Fitting a minibinder to a peptidyl-prolyl isomerase

Let's begin with a methionine. It sits in a loop of our target, a eukaryotic peptidyl-prolyl cis-trans isomerase, and a 69-residue minibinder closes around it from several sides. Every structure and binding effect here is a computed estimate, untested by experiment.

The target: MSQVRASHLLIKHRGSRRPASRLSDNITRSKEEAIEILLGLRAKIVAGEARFEDLSVQYSDCSSGSRGGDLGPFGRGMMQKPFEDATYALQVGELSGVVDTDSGVHVILRTA

The starting binder: QQQQEEEEEELEDFLEDIPMQPPYSRQFRRRLREMRRRGLPAEYMEYYYERFMEREARRQARRRRRRRR

Structure prediction before any mutation:
Amino acid sequence: MSQVRASHLLIKHRGSRRPASRLSDNITRSKEEAIEILLGLRAKIVAGEARFEDLSVQYSDCSSGSRGGDLGPFGRGMMQKPFEDATYALQVGELSGVVDTDSGVHVILRTA
Amino acid sequence: QQQQEEEEEELEDFLEDIPMQPPYSRQFRRRLREMRRRGLPAEYMEYYYERFMEREARRQARRRRRRRR
Repeated sequence: MSQVRASHLLIKHRGSRRPASRLSDNITRSKEEAIEILLGLRAKIVAGEARFEDLSVQYSDCSSGSRGGDLGPFGRGMMQKPFEDATYALQVGELSGVVDTDSGVHVILRTA
Repeated sequence: QQQQEEEEEELEDFLEDIPMQPPYSRQFRRRLREMRRRGLPAEYMEYYYERFMEREARRQARRRRRRRR
């Protein structure tokens, strides 16, 4: 398989590459706090209590969140390695665990 | 004019937030600046982004096959 499509929900922390987002001009939380927030959101998705796309609109620190987190298609060698490896390990429709990149911490939904 | 500036800021923030490898983010960002100078609309830039990502995915697949050979 050479190409995948995925959405992500990003929670930034003070160590993120750009510690600001459409939701906050200055993100000060620790990475540990960001992971805690992200795991709470992931638990709601897994339990069927909320939709990935809706939580992305509400909480994602990536501007893709306003579109439900969609990142469009990509191939190997194009994303940071932790993100790539997590995405390629998923079946279509499957949700990742917590993934750590320079952008922040992510949960990934593979859509194709 | 105000709406166009807001759209350009959103696209730049999007590019900063994606966990893309630096060579591709720099290459795409440079192309975006060129499109902006030419006055191309923001929705065309999203279309271009998807086409760019598809082309690079195919290019990387071909390069991986050549390296194995």

That methionine is the target's M78. The binder's first helix meets target K12 and R18, the following loop runs along target M78 to Q80, the second helix touches M78, and the third crosses target L71 to F74. Changes always refer to the binder, and each step is compared with the baseline, the best design so far.

We start with Y24H, in the second helix, which is predicted to be unfavorable for binding. The tyrosine rests against target M78, while the histidine version cannot be placed reliably on the target. Perhaps the smaller, more polar ring covers methionine less well. We keep the tyrosine.

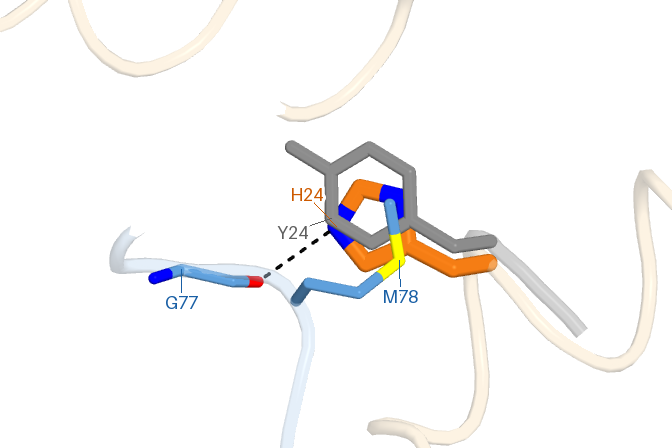
Y24H beside target G77 and M78, with the old side chain gray, the new one orange and target residues blue. Dashes in these pictures mark polar contacts in a single prediction; some don't hold up in repeat predictions, and the text doesn't count them.

Next comes D13A+M20W, and predicted binding deteriorates. Binder D13, in the first helix, forms a salt bridge with target R18, and loop residue M20 grazes target M78 to Q80. The variant has no trustworthy bound structure, so either the lost charge or the bulky ring could be responsible. Neither stays.

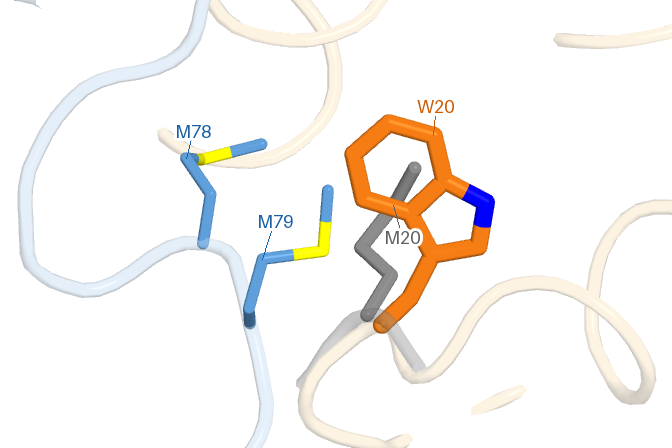
M20W near target M78 and M79.

With E50M applied in the third helix, binding is expected to be enhanced. The glutamate pairs with target R5 and touches P73, but also lies near the negative D70. Methionine settles against target L71 and G72 instead. Relief from repulsion and a nonpolar contact plausibly outweigh the lost salt bridge. This becomes the baseline.

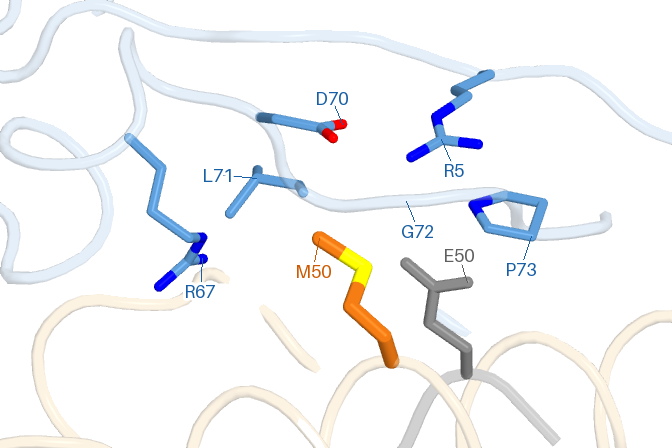
E50M among target R5, D70, L71, G72 and P73.

Introducing Q21N+R69K preserves modelled binding. In the loop, the shorter asparagine keeps the main-chain hydrogen bond to target M78, and its side chain bonds to the backbone of G77, M79 and Q80, where glutamine reaches only M79. Position 69, at the binder's tip, has no lasting contact either way. The baseline stands.

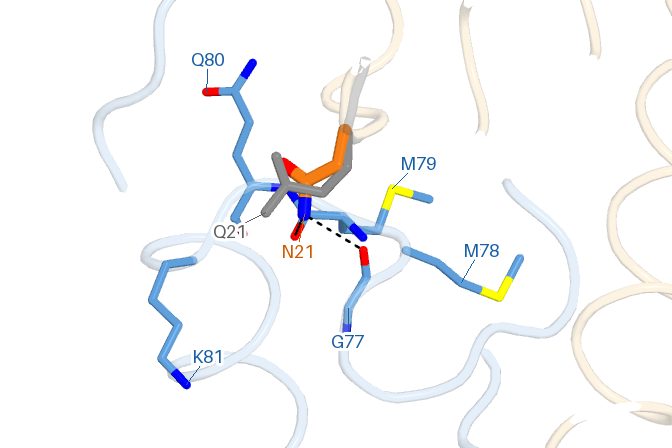
Q21N along target G77 to K81.

For E46D+A61S, both in the third helix, the computed verdict is steady. Aspartate keeps glutamate's salt bridge with target R67, and position 61 only brushes the target's N-terminus with either side chain. We keep neither change.

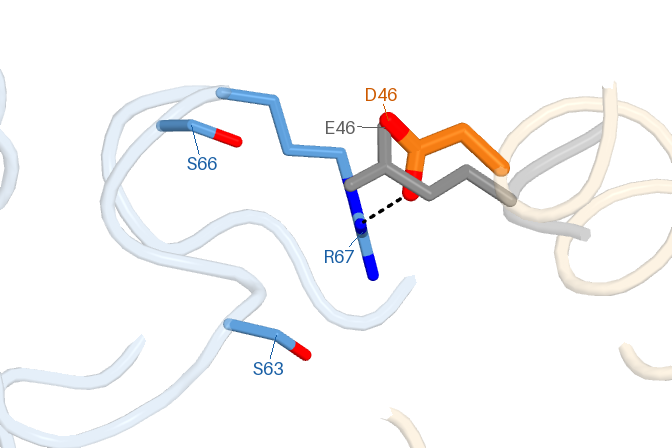
E46D near target S63, S66 and R67.

The predicted outcome for E16D+E54R is a wash. In the first helix, aspartate retains the salt bridge to target R17. In the third, arginine still leans on target P73, though it brings positive charge near R5. The pair is tolerated but not adopted.

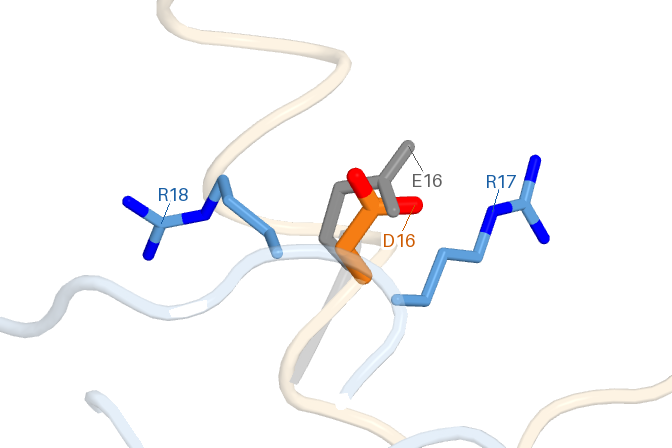
E16D beside target R17 and R18.

E46Q alone is neutral for modelled binding. Glutamine still lies against target R67 but cannot form the salt bridge, which suggests that this charge pair contributes little, perhaps because water competes for it. The baseline keeps E46.

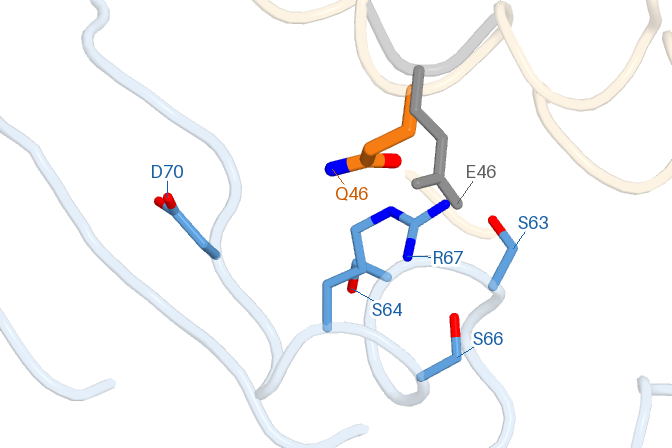
E46Q near target S63, R67 and D70.

Now take L15M+E46Q, where predicted binding persists unchanged. Position 15, in the first helix, only skims target R17 as leucine or methionine, and the salt bridge to R67 again disappears without evident cost. We leave both behind.

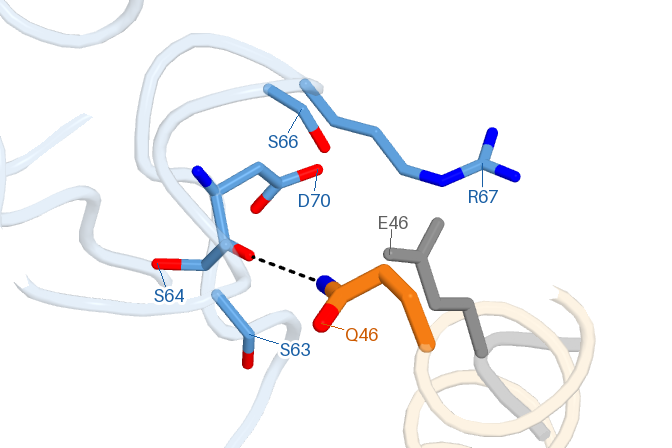
E46Q, from the L15M+E46Q pair, near target S66 and R67.

With E16A+Q60N applied, the models indicate enhanced binding. Alanine gives up the salt bridge to target R17, while keeping contact with R18 and a main-chain hydrogen bond to S103. In the third helix, asparagine holds glutamine's hydrogen bond to the backbone of target R76, and binder R64 now bonds there too. Alanine's preference for helices may help, but we cannot separate the two changes. Both enter the baseline.

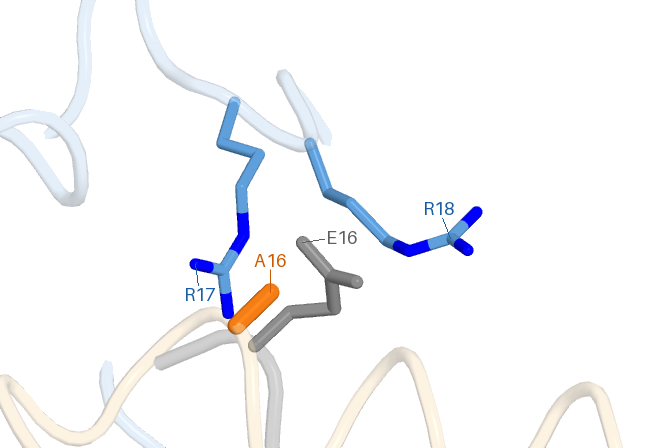
E16A beside target R17 and R18.

Built into that baseline, M20L+P23F tightens predicted binding. Where methionine merely grazes the target loop, leucine sits against M79, a natural nonpolar partner. Position 23, in the second helix, makes no steady target contact before or after, so any effect there is probably on the binder's own shape. The credit belongs to the pair, and both are carried forward.

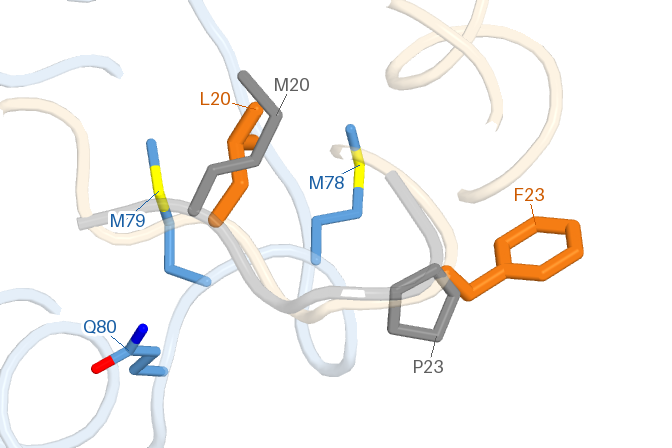
M20L and P23F, with target M78, M79 and Q80.

For M53W+E56M, in the third helix, the computed verdict is much worse. Binder M53 lies against target M78. Tryptophan adds contact with P73 and M79 and a hydrogen bond to the P73 backbone, yet binder M50 loses target L71, and A57 loses P73. Position 56 hardly reaches M78 in either form. The large ring may unseat the helix, although it is not tested alone. We discard the pair.

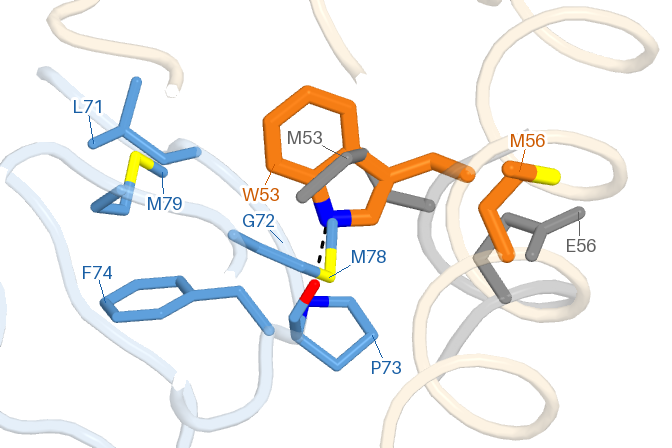
M53W and E56M near target L71, P73, M78 and M79.

The expected outcome for E12D+A61E is a wash. Position 12, in the first helix, has no stable partner on the target. Glutamate at 61 gains a hydrogen bond to target Q3, but a bond at this outer edge seems to be worth little. The baseline holds.

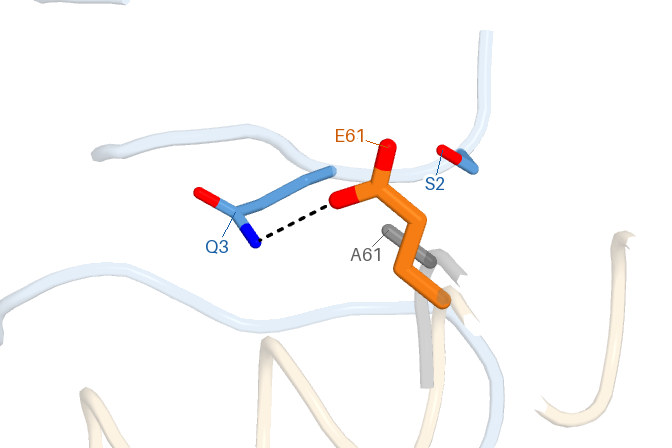
A61E beside target S2 and Q3.

P19L, in the loop, is predicted to be strongly unfavorable for binding. The proline nestles against target M79, Q80 and F83, with a main-chain hydrogen bond to Q80. With leucine, no dependable bound arrangement emerges. Leucine is nonpolar too, so what matters is probably proline's compact ring and its restraint of the backbone. Proline stays.

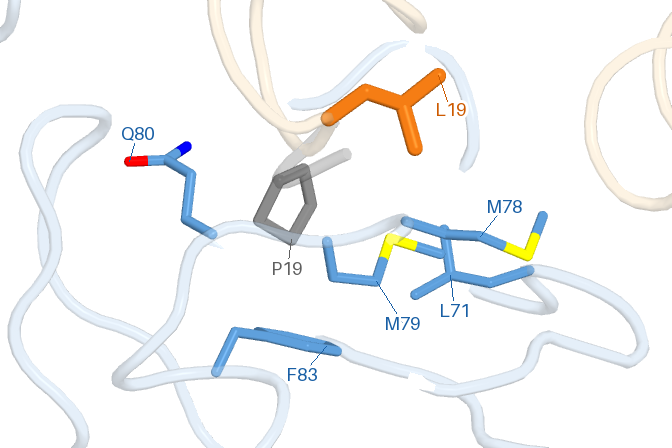
P19L among target L71, M79, Q80 and F83.

Moving to Q21G+A61E, modelled binding remains about where it is. Glycine loses the side-chain contacts with target M78 and M79 but keeps the main-chain bond to M78. Binder I18 and P19 shed some packing, Y24 picks up target G77, and E61 only brushes S2 and Q3. Nothing is adopted.

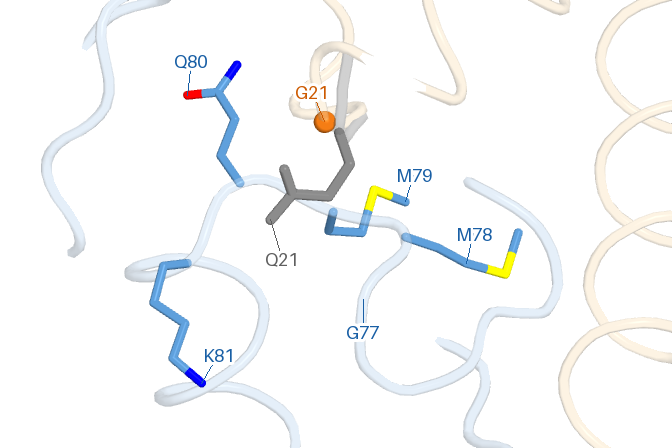
Q21G, from the Q21G+A61E pair, along target G77 to K81.

With Q21G+F28L applied, binding is presumably maintained, going by the models. Position 28, in the second helix, has no steady target contact with either residue, and the loop adjusts as before. Glutamine, asparagine and glycine all keep the bond to target M78, so the backbone seems to be what counts at 21. The baseline is unchanged.

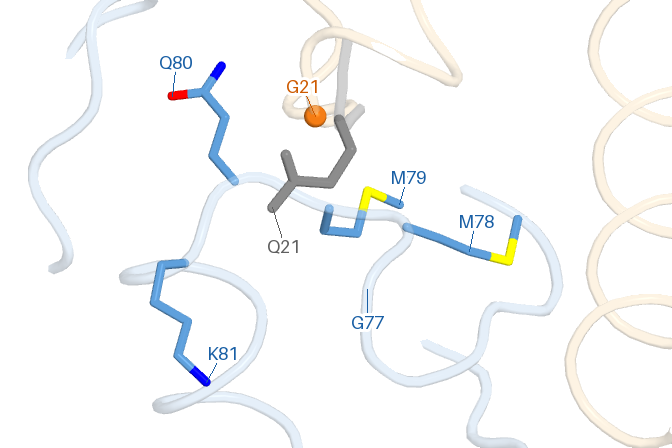
Q21G, from the Q21G+F28L pair, near target M78, M79 and Q80.

Placed late in the third helix, R64L preserves predicted binding. Arginine lies along target R76 and bonds to its backbone, whereas leucine gives that up and just grazes S2. This peripheral contact appears dispensable, though without a gain we retain the arginine.

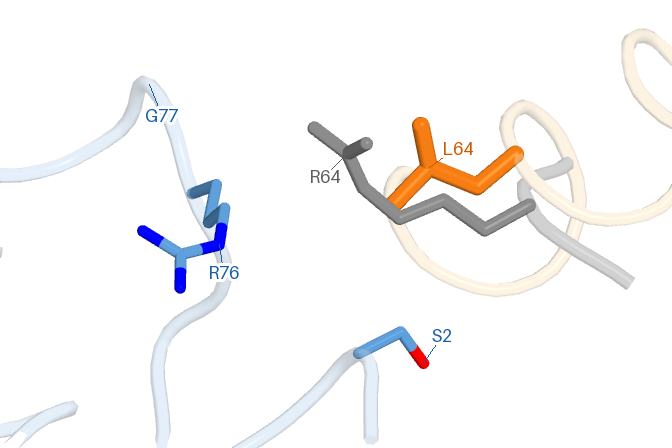
R64L near target S2, R76 and G77.

The best design therefore carries E16A+M20L+P23F+E50M+Q60N. It is predicted to bind far better than the start, with a confidently modelled interface.

Its sequence: QQQQEEEEEELEDFLADIPLQPFYSRQFRRRLREMRRRGLPAEYMEYYYMRFMEREARRNARRRRRRRR

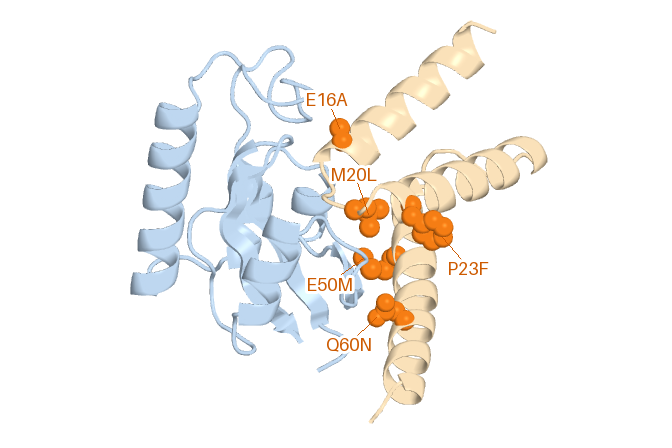
The whole final complex, with the target pale blue, the binder pale orange and side chains that differ from the start as orange spheres.

So what does this target want? The predictions favor proline at binder position 19 against target M79 and F83, in a loop whose backbone bonds to M78 and Q80. They favor tyrosine at 24 on target M78, and methionine at 50 on L71 and G72. Leucine at 20, phenylalanine at 23, alanine at 16 and asparagine at 60 are supported only as members of pairs. Methionine at 53 and aspartate at 13, facing target M78 and R18, are prudent to keep, though neither is changed alone. Binder D17 with target K12, and Y49 with L71, belong to the interface but are untested.

The models are tolerant at binder positions 21, 46, 61 and 64. They argue against leucine at 19, histidine at 24 and glutamate at 50 near target D70, and more tentatively against tryptophan at 20 or 53. Overall, they favor well-fitted nonpolar side chains and backbone pairing at the center over extra polar contacts around the rim.